A nanobody against a thyroglobulin type-1 domain

The surface our binder covers is a few short strands and the loops around them, on a thyroglobulin type-1 domain-containing protein from the fish group Percomorphaceae. The binder is a nanobody, with variable loops CDR1, CDR2 and CDR3 on a supporting framework. Every structure and binding effect here comes from computation, not measurement.

Target sequence, possibly one domain of the protein: LNTVSVLLTTSTCFHTRPKTPCEHHKERAQATGSQGYPVAGAYVPQCDADGLYIPLQCHTSTGYCWCVNKDGQERAGTRTPPGSQPKDCVKPGETVGFR

Starting nanobody: QVQLVESGGGLVQPGGSLRLSCAASGSIFSESLMGWYRQAPGKQRELVAHINPDGIIDYADSVKGRFTISRDNAKNTVYLQMNSLKPEDTAVYYCNERTFTYNSGSGGTLTVRISWGQGTQVTVSS

This is the structural model for those sequences.
Amino acid sequence: LNTVSVLLTTSTCFHTRPKTPCEHHKERAQATGSQGYPVAGAYVPQCDADGLYIPLQCHTSTGYCWCVNKDGQERAGTRTPPGSQPKDCVKPGETVGFR
Amino acid sequence: QVQLVESGGGLVQPGGSLRLSCAASGSIFSESLMGWYRQAPGKQRELVAHINPDGIIDYADSVKGRFTISRDNAKNTVYLQMNSLKPEDTAVYYCNERTFTYNSGSGGTLTVRISWGQGTQVTVSS
């Protein structure tokens, strides 16, 4: 044992937090393509730095957008077509009615 | 700031053709979802076609096989070639650009910006 080896074996500084459901979903969406790249036009979930679903989700290839709860479940009545302005998903009390 | 300028509209007889153009400025055109919409008198604006940065295209069922959308990223221009025109194609045609801005920080956000042109009239009449 040398001091360098002991420091490397206690290298807790390389711990990353466990992936969240949003991050797993994003990884699965990105891995569905041939050779590990995304299928063109596939929906890829948007996650924040803490790994939570961003309240507004968009399918950027088609332009549809919708609001989600923290589990990524779409809020009923919030899906908007590409020609319309998306809903404001962050309003207080807007979490009622999740599907 | 984004500006979208449509051209190429006009009066045409049934069965005729027109090519619409939409020149964009002030945007990162190559990364935008570009589209054509139309609105006939007394009707809601409807999607005609859109094309994403990867070249994935979607058409309204009513125009499939007759209309072709394309983009030229070098000229920041999207086109709509309209063949076999019918009276029901009469409408104001609008160019649309949609951009997505992703801020992934803690409490991160997705912002969608929608830009519209002023429209160009297409009239199909005998």

Numbering runs sequentially along each chain, without an antibody scheme. Target residues are always labelled as such; all others are the binder's. Each candidate is built on and compared with the template, our best design so far.

In CDR3, G107 grazes target D48 and T109 grazes target I54. Could G107A with T109V boost predicted affinity?

Result: No, it likely reduces binding. Both light contacts remain, but S106 loses its hydrogen bond to target D50, and framework Y37 stops packing against target G83. Either replacement may disturb the loop's shape.

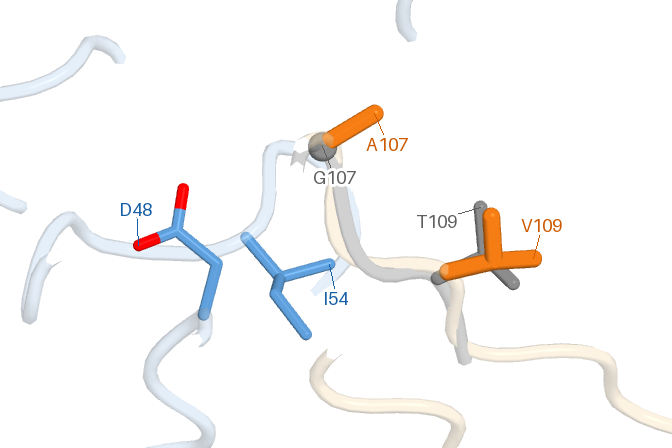
G107A and T109V near target D48 and I54, with old side chains gray, new ones orange and target residues blue. Here and below, any dashes link polar atoms that lie close in one sampled model; the description keeps to bonds found in a majority of the models.

L110, in CDR3, rests against target Q46, L56 and C58. Is L110P deleterious to predicted binding?

Result: Yes, severely. No reliable bound structure emerges. Proline restricts the backbone and lacks leucine's reach, so it probably cannot fill this largely hydrophobic spot.

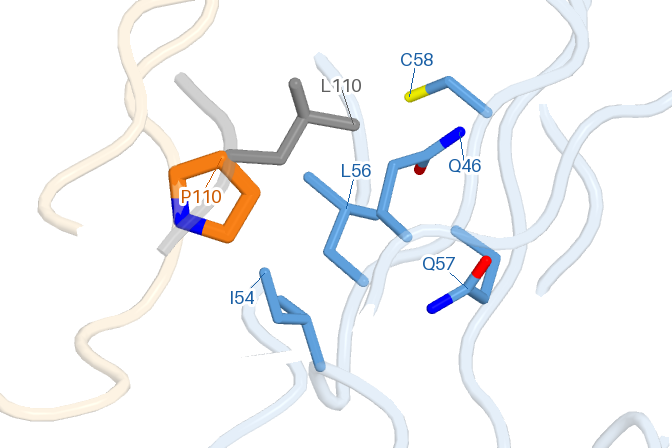
L110P beside target Q46, L56 and C58.

Now take L110 together with I114, a CDR3 residue lying against target S84. Does L110I with I114E cost us anything?

Result: Yes, predicted binding drops. I110 keeps target Q46 and L56 but trades target C58 for I54. E114 moves to target G83, packing there and hydrogen bonding to its backbone. Isoleucine's earlier branch may fit poorly, or the new charge may be costly to bury.

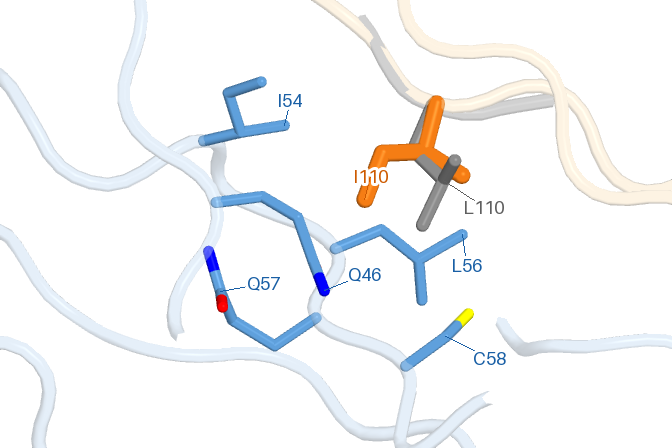
L110I with target Q46, I54, L56 and C58.

L33, in CDR1, packs against target S61, while T109 only skims target I54. Is predicted binding better after L33F with T109N, or not?

Result: Not. It's far worse. The complex cannot be modelled with confidence, leaving no contacts to interpret. Crowding by the phenyl ring is possible, but we cannot clear the asparagine.

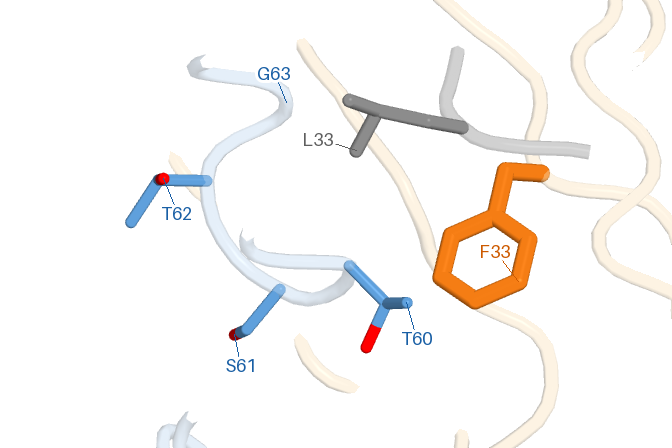
L33F near target T60, S61, T62 and G63.

Y102, in CDR3, lies against target Q46 and I54 and hydrogen bonds to the backbone of target C47. True or false: the Y102R variant is predicted to bind less tightly than the template.

Result: False; modelled binding is roughly equal, and the template stays. Arginine keeps the packing, presumably through its hydrocarbon stem, though it drops the hydrogen bond and brings positive charge near target K26. That bond seems dispensable.

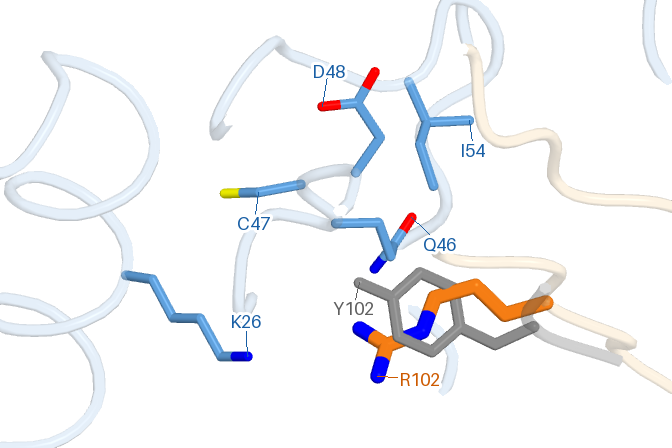
Y102R among target K26, Q46, C47 and I54.

R98, in CDR3, hydrogen bonds to the backbone of target G63, P82 and S84, and packs against that proline. G108 brushes target D48, I54 and P55. Could R98Y with G108N boost predicted affinity?

Result: No, it likely reduces binding. Y98 packs against target G63 and P82, keeping only the bond to target S84. N108 meets target D48, and L33 gains target T62. However, Y102 and S104 lose their bonds to target C47 and A49, and Y37 loses its packing on target G83. Either new side chain may push CDR3 out of place.

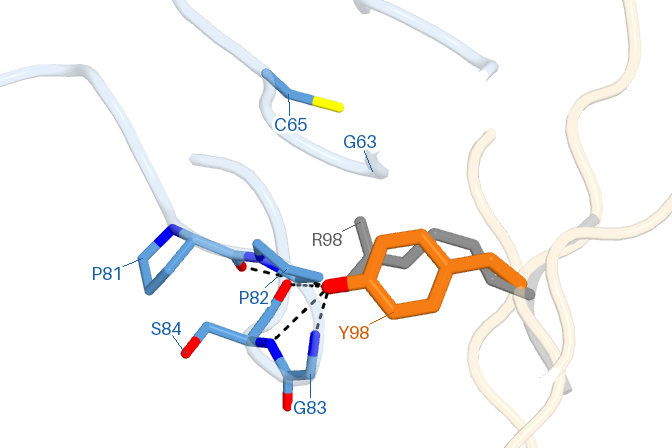
R98Y with target G63, P82 and S84.

Return to Y102, packed against target Q46 and I54 and bonded to target C47. Is Y102V deleterious to predicted binding?

Result: No; it is advantageous in the model, and this candidate becomes the template. Valine keeps the packing without the hydrogen bond. A compact nonpolar group apparently suffices here, though the contacts do not explain why it does better.

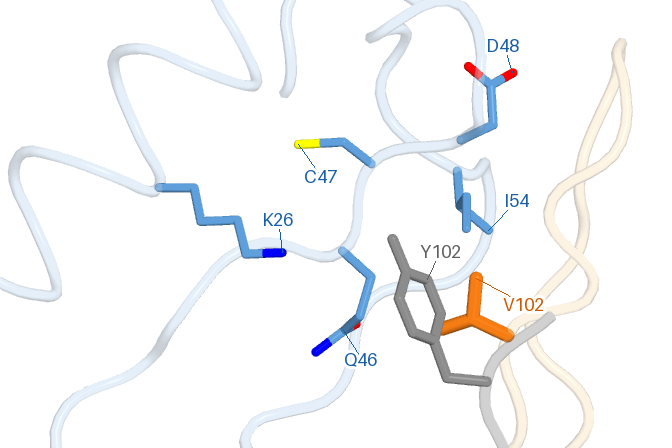
Y102V beside target Q46, C47 and I54.

V102 now sits against target Q46 and I54, and G108 lightly touches target D48, I54 and P55. Does V102A with G108A cost us anything?

Result: Yes, predicted binding falls. A102 only grazes target I54, while A108 packs against target D48. Alanine may be too short at 102, or the loop may need glycine's flexibility at 108.

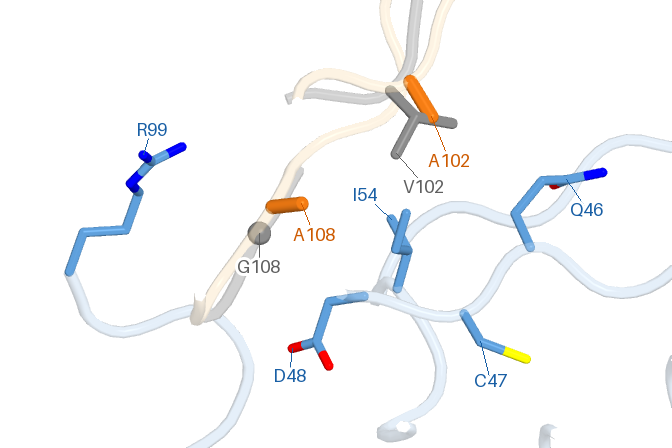
V102A and G108A near target Q46, D48 and I54.

In CDR3, S106 hydrogen bonds to target D50 and V112 leans on target P86. Is predicted binding better after S106N with V112L, or not?

Result: Not. It's much worse. The model finds no convincing docked arrangement. Both side chains grow, and either might overfill a close fit.

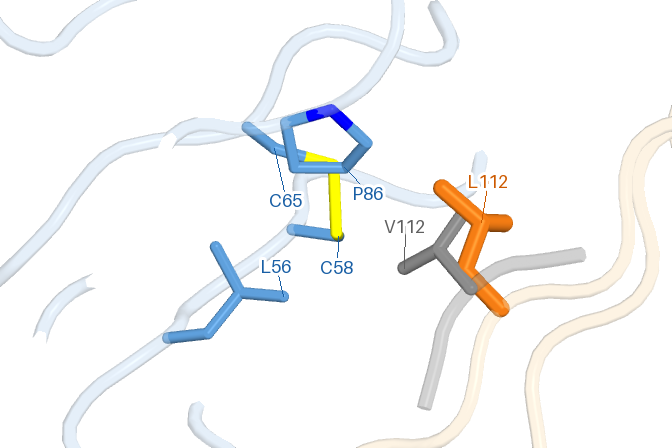
V112L with target L56, C58, C65 and P86.

T109 skims target I54, and in this template L110 packs against target Q46, L56, Q57 and C58. True or false: the T109I and L110V variant is predicted to bind less tightly than the template.

Result: True, far less tightly. I109 still only skims target I54. V110 keeps target Q46 and L56 and picks up target I54, but loses target Q57 and C58. Like isoleucine, valine branches near the backbone and misses the cysteine, a plausible cause, though T109I may contribute.

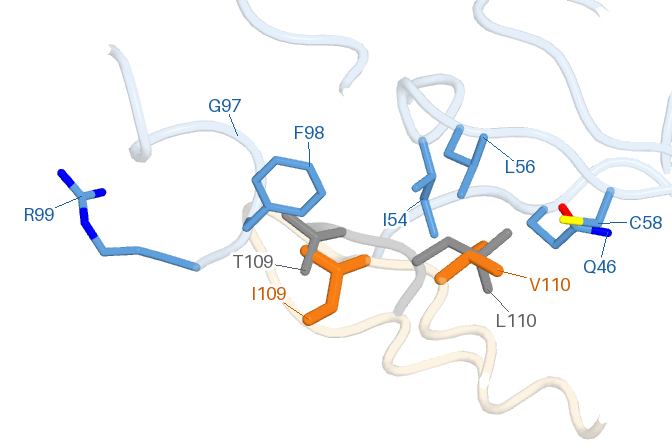
T109I and L110V near target Q46, I54, L56 and C58.

N52, in CDR2, packs against and hydrogen bonds to target S61. F100, in CDR3, lies on target C58 and T60. Could N52Y with F100W boost predicted affinity?

Result: No, it likely reduces binding sharply. No trustworthy complex is obtained. Both replacements add aromatic bulk at existing contacts, and there may be no room for one or both.

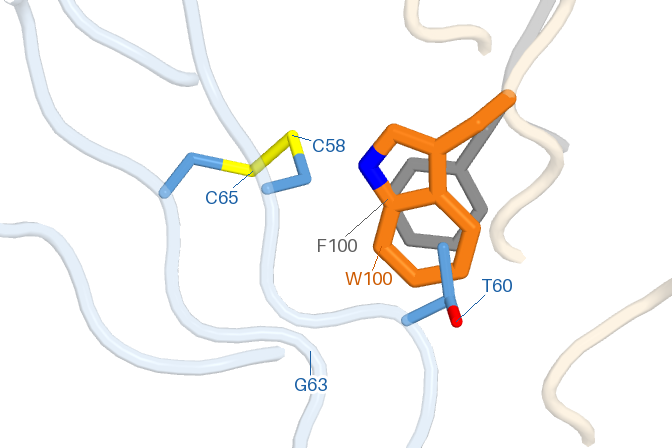
F100W beside target C58, T60, G63 and C65.

Consider L110 again, against target Q46, L56, Q57 and C58. Is L110F deleterious to predicted binding?

Result: Yes, strongly. Phenylalanine touches the same residues, yet H50 in CDR2 loses its packing on target P82, and V102 loses target Q46. The ring probably displaces its neighbors. Being hydrophobic seems insufficient here without the right shape.

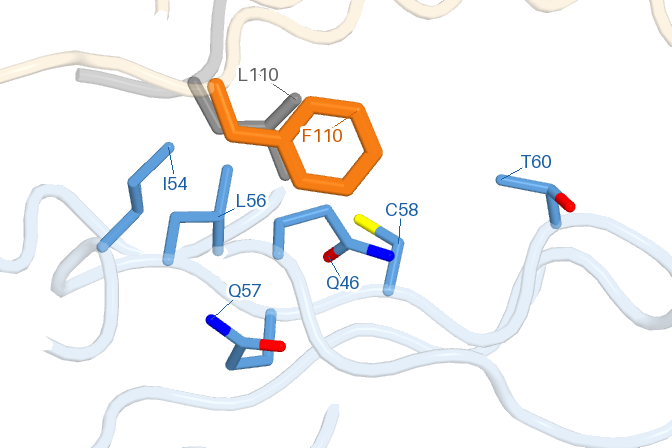
L110F among target Q46, L56, Q57 and C58.

G108 brushes target D48, I54 and P55, close to where L110 packs against target Q46 and L56 through C58. Does G108D with L110I cost us anything?

Result: Yes, much of the predicted binding is lost. The binder's placement becomes uncertain. Aspartate may be repelled by target D48, and isoleucine has already appeared in a weaker candidate, so either could be responsible.

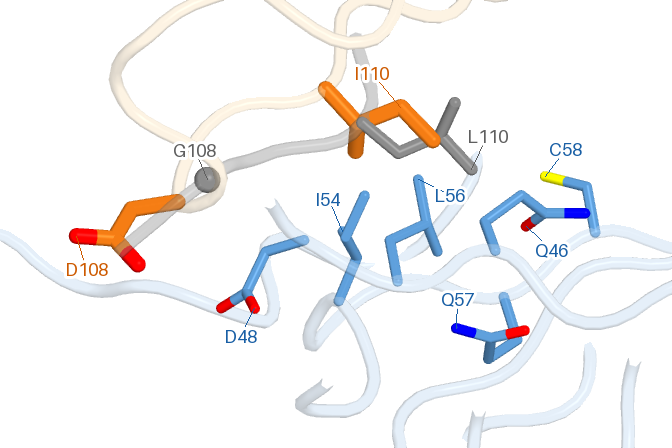
G108D and L110I near target D48, I54, L56 and C58.

R98 still bonds to the backbone of target G63, P82 and S84, while V102 packs against target Q46 and I54. Is predicted binding better after R98G with V102Y, or not?

Result: Better, yes, and this is the new template. G98 makes no stable target contact, and Y102 recovers its bond to target C47. New hydrogen bonds join Y37 to the backbone of target P82, the G105 backbone to that of target A49, and the V112 backbone to target Q85.

With tyrosine restored, this candidate differs from the start only by R98G, and it beats a template that already beat the start. That isolates the benefit of removing arginine. Perhaps its bulk, despite its hydrogen bonds, keeps the surrounding surfaces from settling together.

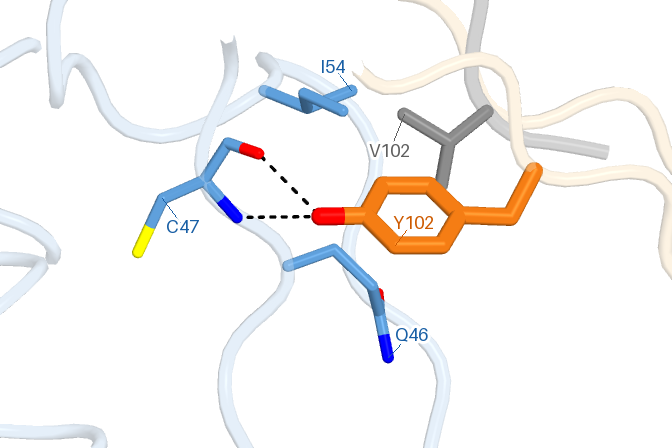
V102Y with target Q46, C47 and I54.

L33 now only brushes target S61, T62, G63 and P82. S104, in CDR3, shares a backbone hydrogen bond with target A49. True or false: the L33A and S104T variant is predicted to bind less tightly than the template.

Result: True, by a wide margin. No dependable binding geometry appears. Threonine's branch might distort the loop tip, or leucine might support the binder's own structure; this pairing cannot tell us which.

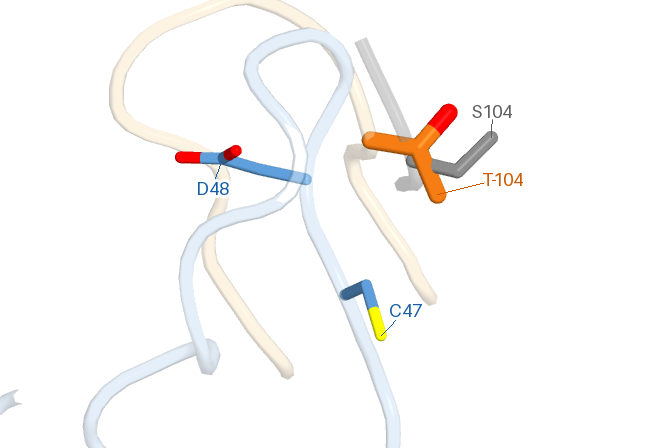
S104T near target C47 and D48.

G105 pairs its backbone with that of target A49, and T109 grazes target I54. Could G105H with T109L boost predicted affinity?

Result: No, it likely reduces binding. H105 has no lasting target contact, and L109 still only grazes target I54. The bonds from S106 to target D50 and from V112 to target Q85 also disappear. The turn may need a backbone shape that glycine adopts most easily, although T109L could share the blame.

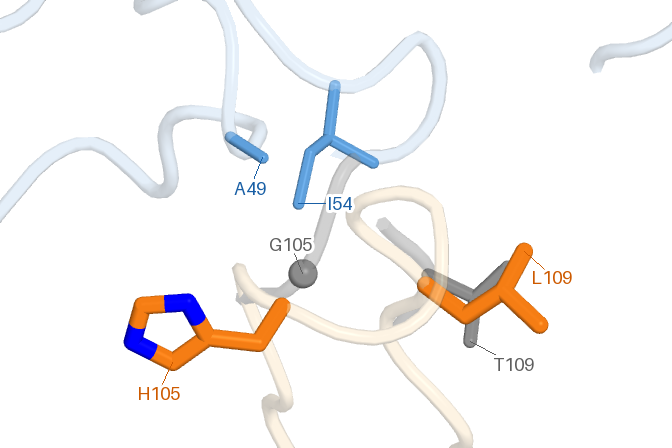
G105H and T109L beside target A49 and I54.

N52 packs against and hydrogen bonds to target S61, while G98 has no regular partner on the target. Is N52S with G98T deleterious to predicted binding?

Result: No; it is predicted to be advantageous, and becomes the template. S52 keeps the packing without the bond, and T98 also makes no persistent target contact. Y37 gains packing on target G83, H50 on target T62, and I56 in CDR2 on target G41, while I114 leaves target G83. Serine may let CDR2 settle closer, or threonine may steady the base of CDR3 without arginine's bulk; neither is tested alone.

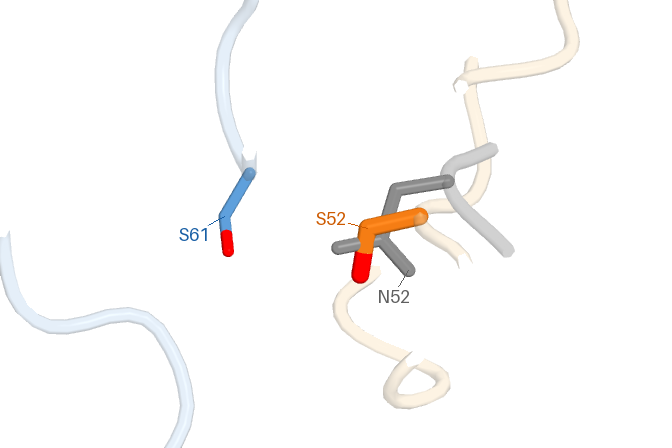
N52S beside target S61.

That candidate is the best overall. It carries N52S and R98T relative to the start, is predicted to bind far better, and has a confidently modelled interface.

Final nanobody: QVQLVESGGGLVQPGGSLRLSCAASGSIFSESLMGWYRQAPGKQRELVAHISPDGIIDYADSVKGRFTISRDNAKNTVYLQMNSLKPEDTAVYYCNETTFTYNSGSGGTLTVRISWGQGTQVTVSS

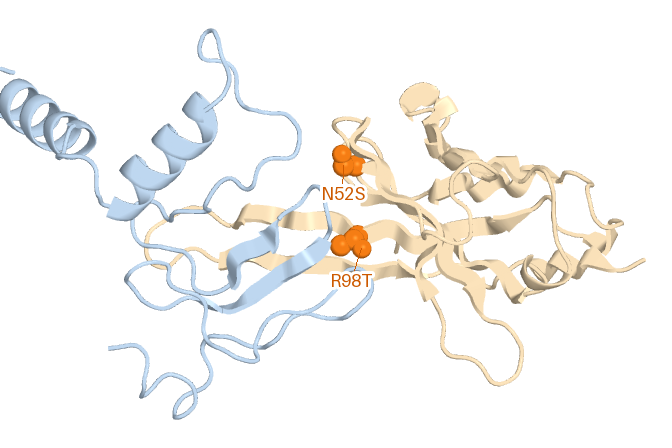
The whole final complex, with the target pale blue, the binder pale orange and side chains that differ from the start as orange spheres.

So what does this target want? The predictions favor a nonpolar CDR3 core: leucine at 110 against target L56 and C58, phenylalanine at 100 against target C58 and T60, and valine at 112 against target P86. The evidence is firmest at 110, where proline and phenylalanine each fare badly alone. Position 102 is more tolerant: valine, tyrosine and arginine all reach target Q46 and I54, with valine ahead when compared directly.

They also favor keeping the loop tip small and flexible, with G105, S106 and G107 hydrogen bonding to target A49, D50 and D48 respectively, and glycine retained at 108. That advice rests on paired replacements. On either side, Y37, I114 and W116 cover target P82 through S84, while H50, a small S52 and I56 meet target T62, S61, A40 and G41.

At 98, the predictions prefer a small residue, even one that makes no stable target contact. They argue against added bulk at close contacts, early branching at 110, and retaining a side chain merely because it makes hydrogen bonds.